The target is a MerR family transcriptional regulator from Rhodobacterales.

Target sequence: MLKIGDLAQRTGVSADALRLYERRGLIRSERMANGYRVFDPEMERLVKLIRLGQSIGFTLREMEHVIATLSSRDLSAAQTATLIQDRIDAVDVKLAELTELRRLLVDLQDQACPLRG

Starting nanobody, numbered sequentially rather than by an antibody scheme: QVQLVESGGGLVQPGGSLRLSCAASGFTISDYVMGWYRQAPGKQRELVARFYDENVSLYADSVKGRFTISGDNAKNTVYLQMNSLKPEDTAVYYCNADDANSEDDGSVIEYWGQGTQVTVSS

A model of the two together, with the target as the first chain:
């Protein structure tokens, strides 16, 4: 079980963001007998999923939708697979965008070099 | 200018049902993530349900299978259908709206209603 500070350190997400995620039901904590909030290590994976999605340009709303889809007991396996495939397709679009961004940065670096090759 | 007005609370016997309504003005509910939270006396406010779209909603474990959140874009209103009510569901229920698209640091622009009391008592 991880305290909120440990979870923050492992995921690179601020404690305030983790409290927001918990308030919105995206991650869950338990209370220890001493009142401390602790998180199952599985929550680290969910937080990293949110962080990774946002780092490539997905909004928090879009990542919340993914988490909610995975947590739903009301969706069939087929419905869940379809919704997740839609997200995978969106990731593929972002991969293409990141590839282009990388190419543009290399071009800018070459333009800044005084020995232009 | 933004306003959320809850209604539909009341006193109900265990096993009964209530439907809460949250009428929104000053924004379009489909542009926001709408939700319901509740606060029992002496407790912290806790999530009940969040509405992402007609296919995807998130529920607290304690209410899953008993409560259903839904939206009506034409009426700009979000509902919480509460079935099989238990005494532990007694709380003030608050409507919430947030723009999760507007931030990346864990803070959000969000709005709260004034709350509606639900009391489940035999």
């Amino acid at each position: 079980m991880l305290k909120i500070g440990d979870l923050a350190q492992r995921t690179g997400v601020s404690a305030d963001a983790l409290r927001l995620y918990e308030r919105r039901g995206l991650i869950r904590s338990e209370r220890m007998a001493n009142g401390y909030r602790v998180f199952d290590p599985e929550m680290e994976r969910l937080v990293k999923l949110i962080r990774l999605g946002q780092s490539i340009g997905f909004t928090l709303r879009e990542m919340e939708h993914v988490i909610a889809t995975l947590s739903s007991r009301d969706l069939s396996a087929a419905q869940t697979a379809t919704l997740i495939q839609d997200r995978i397709d969106a990731v593929d679009v972002k991969l293409a965008e990141l590839t282009e961004l990388r190419r543009l940065l290399v071009d800018l670096q070459d333009q800044a070099c005084p020995l232009r090759g | 200018q933004v306003q959320l007005v809850e209604s539909g609370g009341g006193l109900v016997q265990p096993g009964g049902s209530l439907r809460l309504s949250c009428a929104a003005s000053g924004f379009t509910i489909s542009d926001y993530v709408m939700g319901w939270y509740r606060q029992a006396p002496g407790k912290q406010r806790e999530l009940v349900a969040r509405f992402y779209d007609e296919n995807v909603s998130l529920y607290a474990d304690s209410v899953k299978g008993r409560f259903t959140i839904s939206g009506d874009n034409a009426k700009n209103t979000v509902y919480l259908q509460m079935n099989s009510l238990k005494p532990e569901d007694t709380a003030v229920y608050y409507c919430n709206a947030d723009d999760a698209n507007s931030e990346d640091d864990g803070s959000v622009i969000e709005y709260w209603g004034q709350g509606t009391q639900v009391t489940v008592s035999s």

All structures and binding effects described here are predicted by computation, not measured.

## Candidate 1: Y52H+A100N

Y52H+A100N is computed to be strongly unfavorable relative to the starting design, which remains the template (the best design so far). Binder Y52, in CDR2, hydrogen-bonds to target E64 and lies along the helix carrying E64, H65 and A68, while A100, in CDR3, rests against target R61. A shorter histidine may be unable to span that surface, but the model cannot place this candidate reliably, so its contacts are unknown.

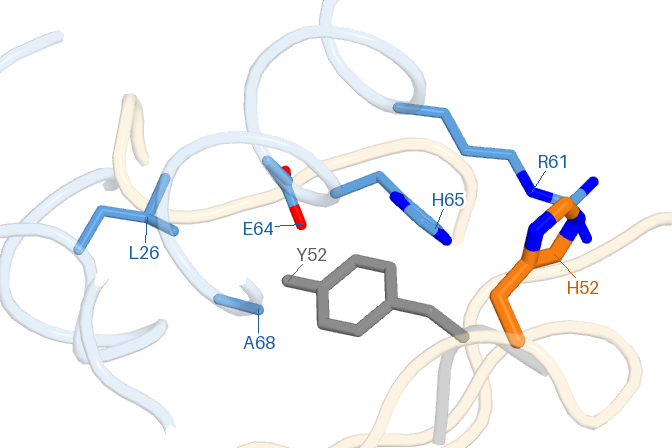
Y52H overlaid on the template pose, with the old side chain gray, the new one orange and target L26, R61, E64, H65 and A68 blue. Here and below, any dashes link polar atoms that lie close in one sampled model; a bond that most other predictions lack is treated as absent in the text.

## Candidate 2: Y32F+V56L

With Y32F+V56L, predicted binding is reduced, and the template is kept. Binder L56 covers target H65 and A68 as valine does. Binder F32 gives up tyrosine's faint contact with target R61, which also loses its hydrogen bonds to the backbone of binder S30 and D31. A looser hold by CDR1 on this arginine is a plausible cause.

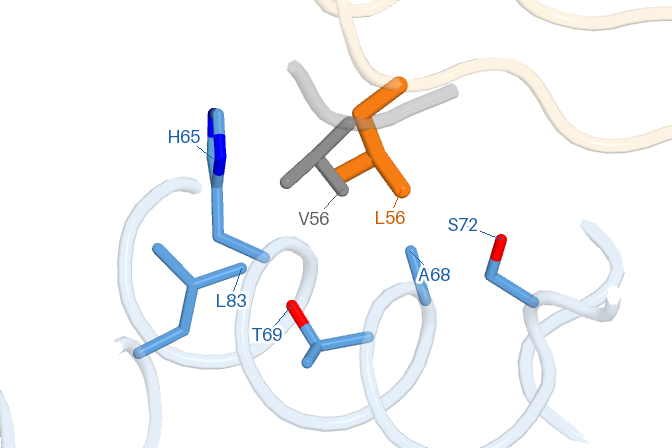
V56L beside target H65, A68, T69, S72 and L83.

## Candidate 3: R50M+D105H

R50M+D105H is much less likely to bind, by the model, and is set aside. In the template, binder R50 forms a salt bridge with target E64 and lies against target R24 despite their shared positive charge; binder D105 only brushes target S14 and A17. No dependable pose emerges. Neutral methionine cannot supply the salt bridge, which may be the greater loss.

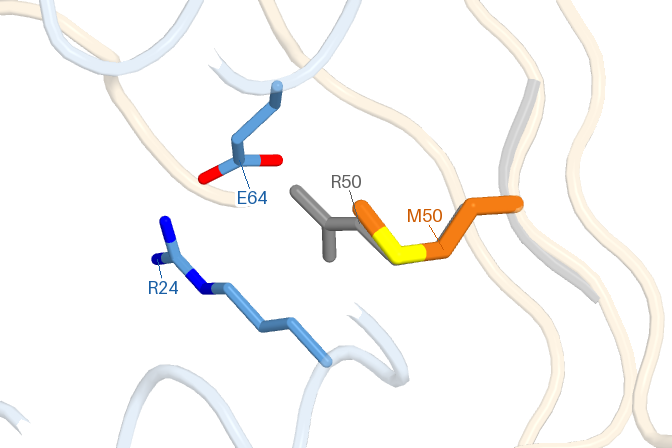
R50M overlaid on the template pose, with target R24 and E64.

## Candidate 4: L58Y+D98Q

The modelled interface deteriorates sharply with L58Y+D98Q, so neither swap is kept. Binder L58 makes a nonpolar contact with target A68, and binder D98 forms a salt bridge with target R24. Glutamine removes the complementary charge, and tyrosine may crowd the helix, although the candidate's placement is too uncertain to show the consequences.

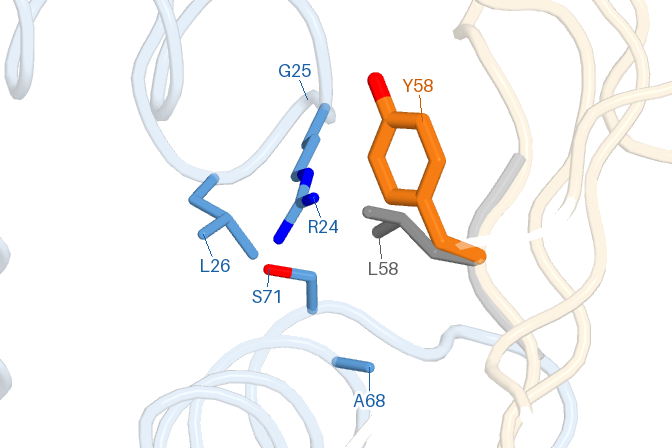
L58Y overlaid on the template pose, near target R24, L26, A68 and S71.

## Candidate 5: A100L+E103S

With A100L+E103S, predicted binding is improved, and this candidate becomes the template. Where binder A100 meets only target R61, leucine fits against target L60, R61 and E64, and its main chain hydrogen-bonds to those of L60 and R61. Binder position 103 shifts its light contact from target Q54 and L60 to the G57–T59 loop.

Elsewhere, the backbone of binder Y52 gains a hydrogen bond to target R61, while binder Y37 loses its bond to the target R23 backbone and binder D98 fits less closely against target R24. The larger hydrophobic side chain plausibly seats CDR3 better, but its effect cannot be separated from that of E103S.

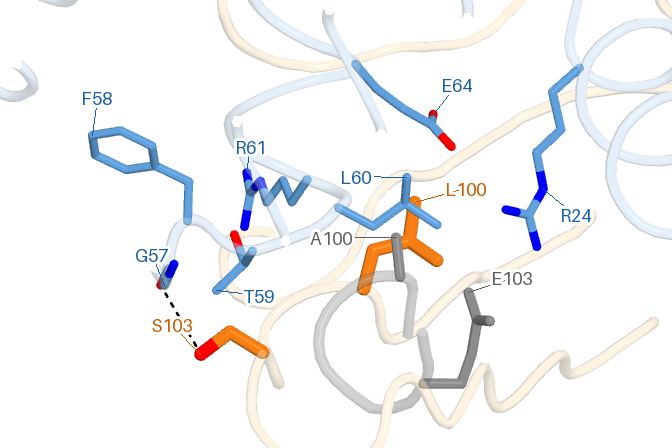
A100L+E103S with target R24, G57–R61 and E64.

## Candidate 6: S30A+V33Y

S30A+V33Y is expected to hurt considerably and is dropped. In the template both CDR1 positions engage target R61, S30 through its backbone and V33 through close packing. Alanine could in principle preserve a backbone hydrogen bond, so the bulk of tyrosine is the likelier problem, though there is no trustworthy pose to confirm this.

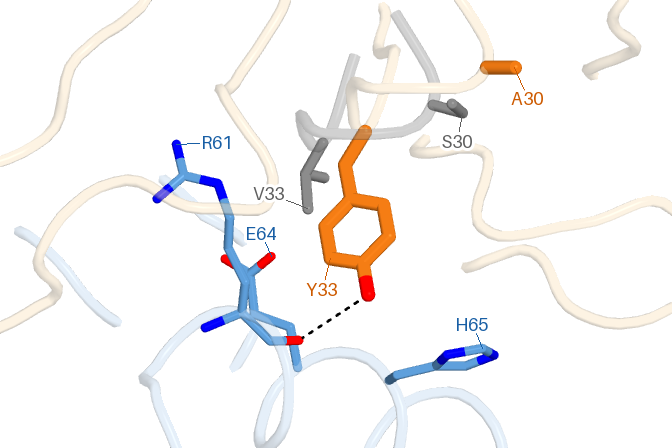
S30A+V33Y with target R61, E64 and H65.

## Candidate 7: R50E+L58R

R50E+L58R greatly reduces predicted binding, and the template stands. The binder's salt-bridge partner for target E64 becomes an acid that would be expected to repel it, and the leucine against target A68 becomes a long, charged arginine. Either change could explain why the model finds no convincing bound arrangement.

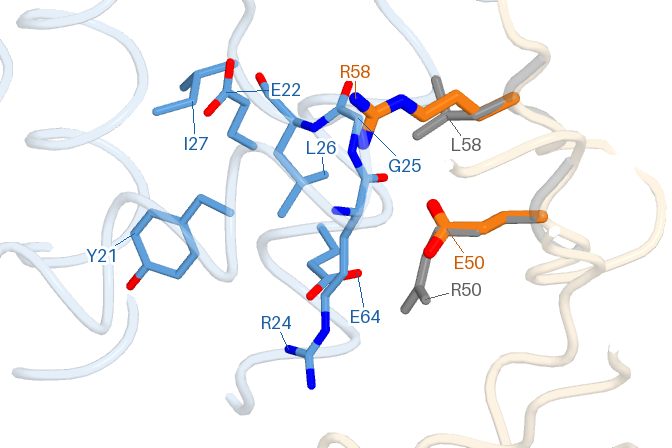
R50E+L58R overlaid on the template pose, near target Y21, E22, R24, L26 and E64.

## Candidate 8: L100M+N101D

L100M+N101D is computed to be unfavorable and is not adopted. Binder M100 still meets target R61 but lacks leucine's main-chain hydrogen bonds and its packing with target L60 and E64. Binder D101 skims target T59, much as asparagine does. Target R61 now bonds to the backbone of binder Y32 instead of Y52, and target R28 gains a salt bridge with binder D61 while nearing the like-charged binder K64. Branched leucine may hold CDR3 in place better than flexible methionine.

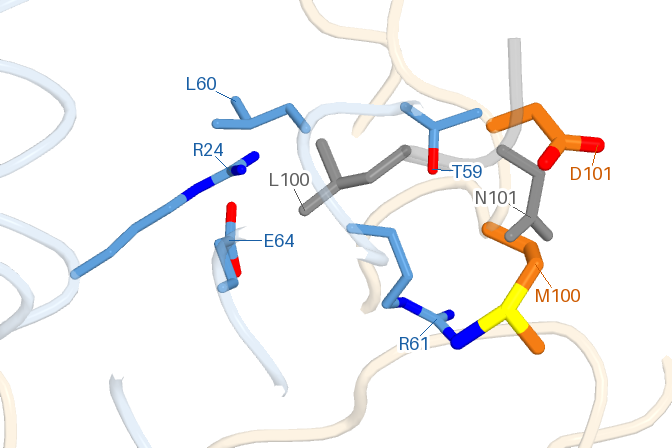
L100M+N101D with target R24, T59, L60, R61 and E64.

## Candidate 9: D31F+N55H

Under D31F+N55H the modelled interface deteriorates markedly, and both swaps are discarded. Binder F31 has no lasting contact with the target, and the backbone hydrogen bonds from binder positions 30 and 31 to target R61 disappear, as does the bond between binder L100 and target L60. Binder position 55 grazes target L75 before and after. Removing an acid near target R61 may be what unsettles this region.

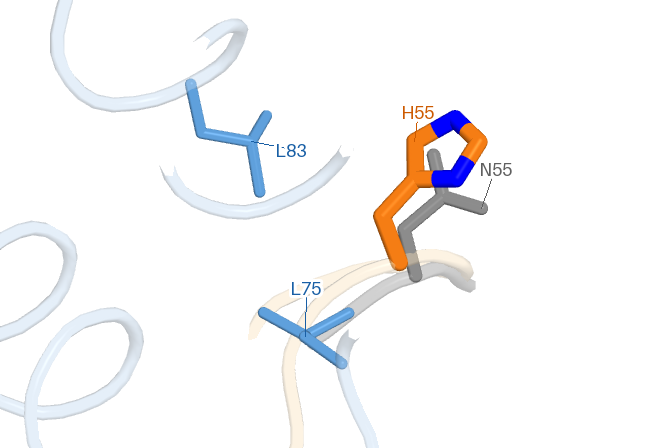
N55H beside target L75 and L83.

## Candidate 10: V56L+V108M

By the model, V56L+V108M is far less likely to bind, leaving the template in place. Binder L56 adds target T69 to valine's contacts with H65 and A68. Binder M108 presses against target L20, R24 and L60, where valine only brushes R24 and L60, and binder L47 also meets target R24. These contacts do not explain the result; more packing need not mean a better design.

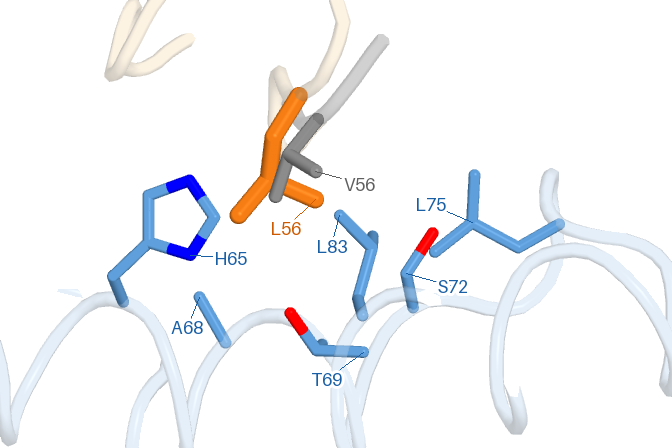
V56L among target H65, A68, T69, S72, L75 and L83.

## Candidate 11: L58N+L100A

L58N+L100A is computed to be highly unfavorable and goes no further. Polar asparagine replaces the binder's nonpolar contact with target A68, and alanine shortens the side chain that spans target L60, R61 and E64. The complex can no longer be placed with confidence. Because the starting design forms an interface with A100, L58N probably contributes.

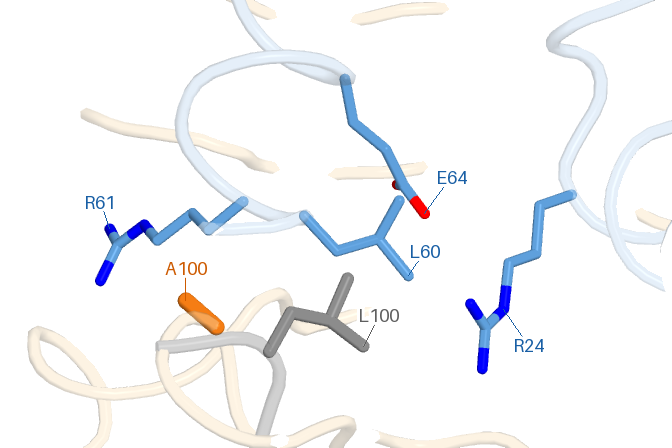
L100A overlaid on the template pose, with target R24, L60, R61 and E64.

## Candidate 12: R50Q+Y52E

Predicted binding is severely reduced by R50Q+Y52E, and the template is retained. Target E64 ordinarily takes a salt bridge from binder R50 and a hydrogen bond from binder Y52. The swaps remove the positive charge and exchange the ring covering target E64, H65 and A68 for an acid. The pose is unresolved, but repulsion and lost packing are reasonable explanations.

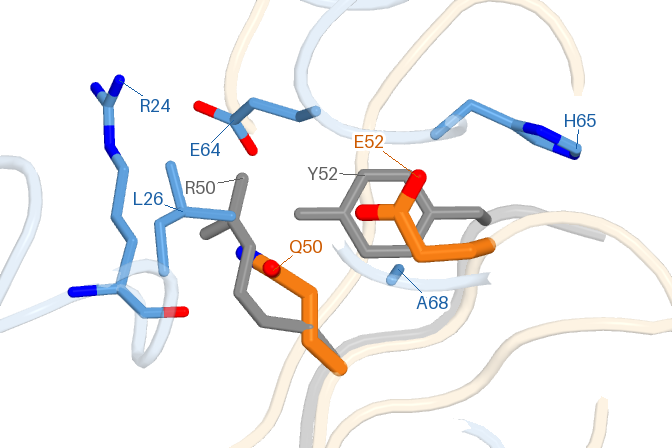
R50Q+Y52E overlaid on the template pose, with target R24, L26, E64, H65 and A68.

## Candidate 13: D53H+Y59W

D53H+Y59W is expected to hurt substantially and is rejected. Binder D53 hydrogen-bonds to target H65, whereas binder Y59 has no consistent partner on the target. Histidine may be a poor substitute for the carboxylate as an acceptor, or tryptophan may disturb CDR2 indirectly. The model offers no reliable pose to distinguish these possibilities.

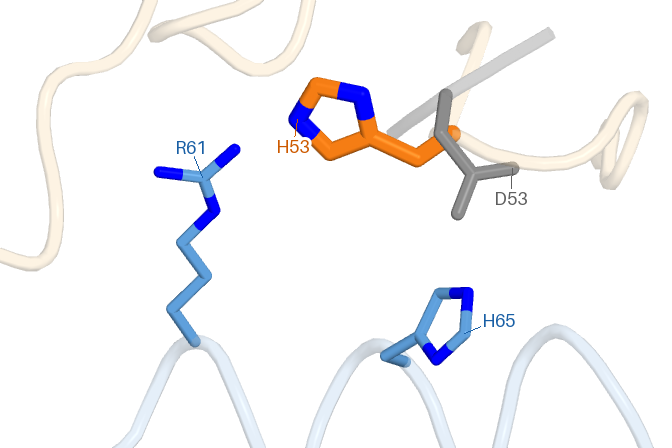
D53H beside target R61 and H65.

## Candidate 14: L100A+N101R

L100A+N101R is less likely to bind, by the model, so the template continues. Binder A100 retains contact with target R61 but loses leucine's main-chain hydrogen bonds and its reach to target L60 and E64. Binder R101 gives up asparagine's slight contact with target T59 and R61. The losses at position 100 echo candidate 8 and suggest that leucine helps align the backbones, although position 101 changes in both cases.

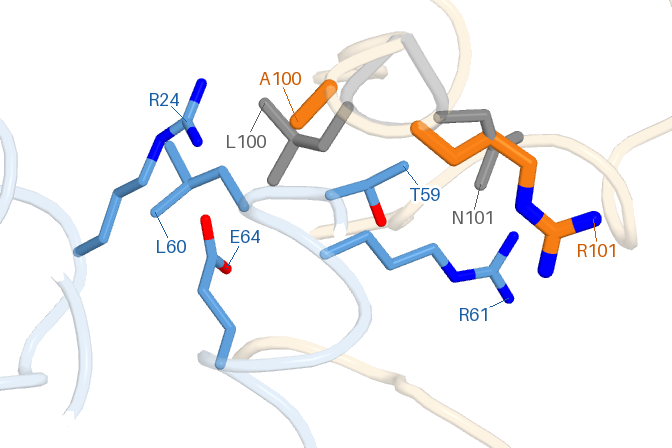
L100A+N101R with target R24, T59, L60, R61 and E64.

## Candidate 15: Y32E+V108I

With Y32E+V108I the modelled interface deteriorates steeply, and neither swap is carried forward. Locally little changes: binder position 32 still grazes target R61, and position 108 grazes target R24, though no longer L60. The main losses lie elsewhere, in the packing of binder Y37 against target R23 and the backbone hydrogen bonds from binder Y52 to target R61 and binder L100 to target L60. This suggests a shift in how the nanobody sits.

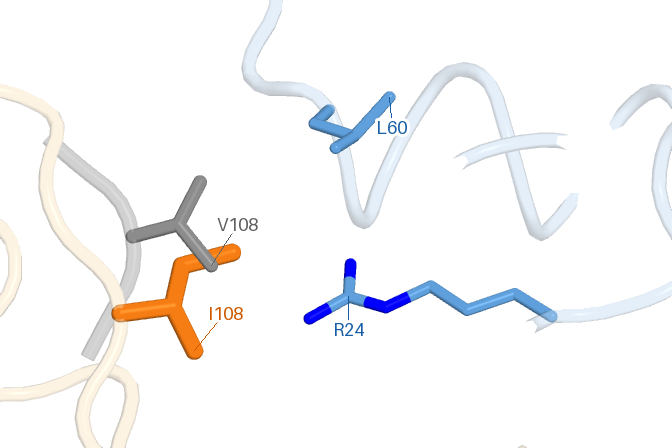
V108I beside target R24 and L60.

## Candidate 16: S30D+Y59S

S30D+Y59S reduces predicted binding and is not retained. Binder D30 preserves the backbone hydrogen bond to target R61, and binder position 59 still makes no regular contact. The main-chain bond between binder L100 and target L60 is lost, possibly an indirect effect, which the contacts at the swapped positions do not explain.

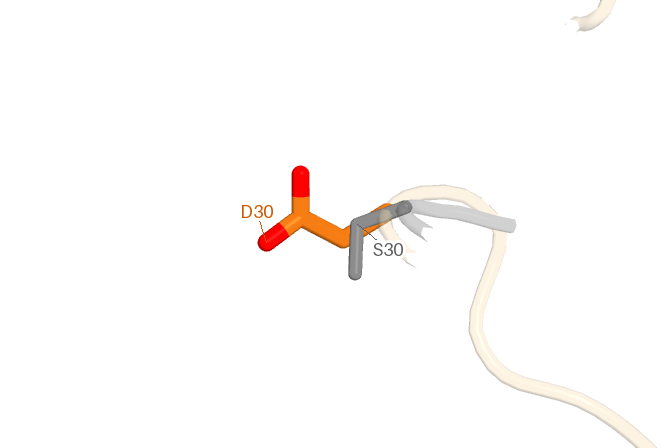
S30D, with no target residue close enough to draw.

## Candidate 17: Y32W+D104N

Y32W+D104N is computed to be favorable and becomes the template. Binder W32 touches target R61 as lightly as tyrosine does, and binder position 104 has no persistent contact in either form. Target R61 gains packing from binder N101 but loses its hydrogen bond to the binder D31 backbone, and binder K64 approaches the like-charged target R28. These mixed changes give no clear explanation; an effect on loop shape or overall charge is possible.

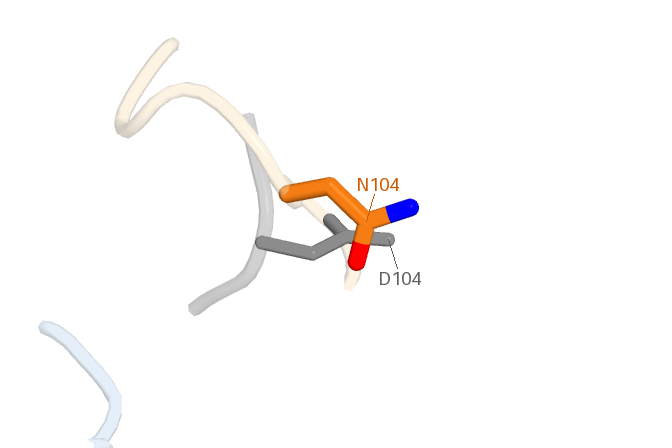
D104N, with no target residue near enough to be shown.

## Candidate 18: S102T+V108I

Predicted binding is essentially unchanged by S102T+V108I, and the template stays. Binder T102, like serine, makes no sustained contact, and binder I108 skims target R24 and L60 as valine does. The salt bridge between binder D98 and target R24 is lost, but so is the like-charge approach of binder K64 to target R28, and these effects may offset each other.

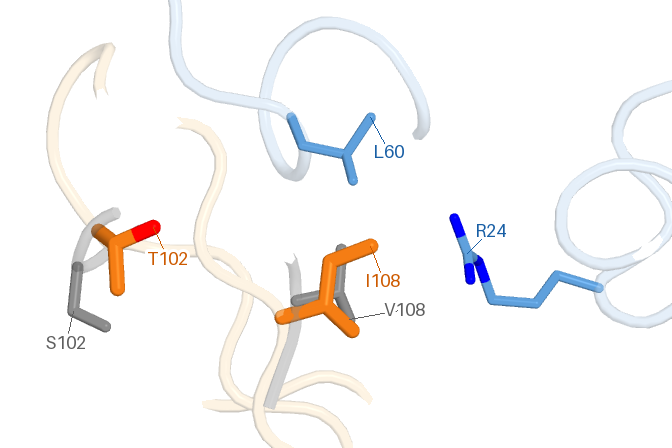
S102T+V108I with target R24 and L60.

## Candidate 19: S102T+G106A

The modelled interface improves with S102T+G106A, and both swaps are kept. Binder T102 forms a main-chain hydrogen bond with target L60 that serine lacks, while binder A106 gives up glycine's marginal contact with target Q54. Between them, the backbone of binder S103 bonds to target Q54, and binder D105 settles against target A17 and hydrogen-bonds to target Y21. Binder N101 loses its packing with target R61.

Threonine and alanine are more conformationally restricted than the residues they replace and may favor a CDR3 shape that suits this surface. S102T makes no such contact in candidate 18, suggesting that G106A or the combination matters.

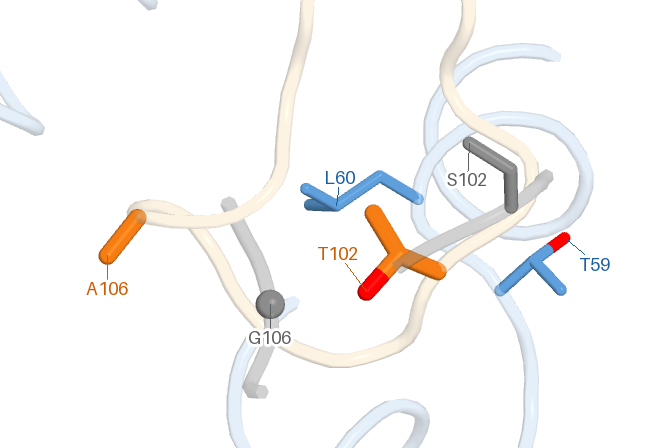
S102T+G106A with target T59 and L60, the previous binder overlaid on the new pose.

## The resulting design

Candidate 19 is the best design overall. It carries Y32W+A100L+S102T+E103S+D104N+G106A, its interface is modelled with confidence, and its predicted binding is greatly improved over the start.

Final sequence: QVQLVESGGGLVQPGGSLRLSCAASGFTISDWVMGWYRQAPGKQRELVARFYDENVSLYADSVKGRFTISGDNAKNTVYLQMNSLKPEDTAVYYCNADDLNTSNDASVIEYWGQGTQVTVSS

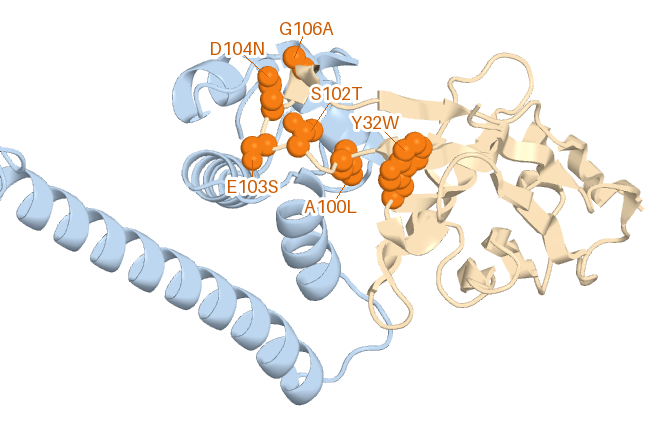
The whole final complex, with the target pale blue, the binder pale orange and side chains that differ from the start as orange spheres.

## What the target asks of a binder

The predictions favor a binder that grips the target's L60–A68 helical stretch. In CDR2, this means a positive R50 and an aromatic, hydrogen-bonding Y52 for target E64, an acceptor such as D53 for target H65, and aliphatic V56 and L58 over target A68. In CDR1, compact V33 and the S30 backbone hold target R61. On the neighboring helix, target R23 and R24 are matched by the binder's acidic D98 and E110, with binder Y37 against R23.

In CDR3, the predictions favor leucine at 100 and a loop shape that lets binder L100 and T102 pair with the target's backbone. Small, polar binder S103 engages target Q54 and the G57–F58 backbone, and binder D105 reaches target Y21.

Because the swaps come in pairs, preferences at single positions remain inferences. The predictions argue against removing the partners of target E64 or H65, placing acids opposite E64, putting polar or charged residues at binder position 58, and shrinking binder L100. They also disfavor the candidates with added bulk from V33Y, V56L or V108M, even where a larger side chain touches more of the target.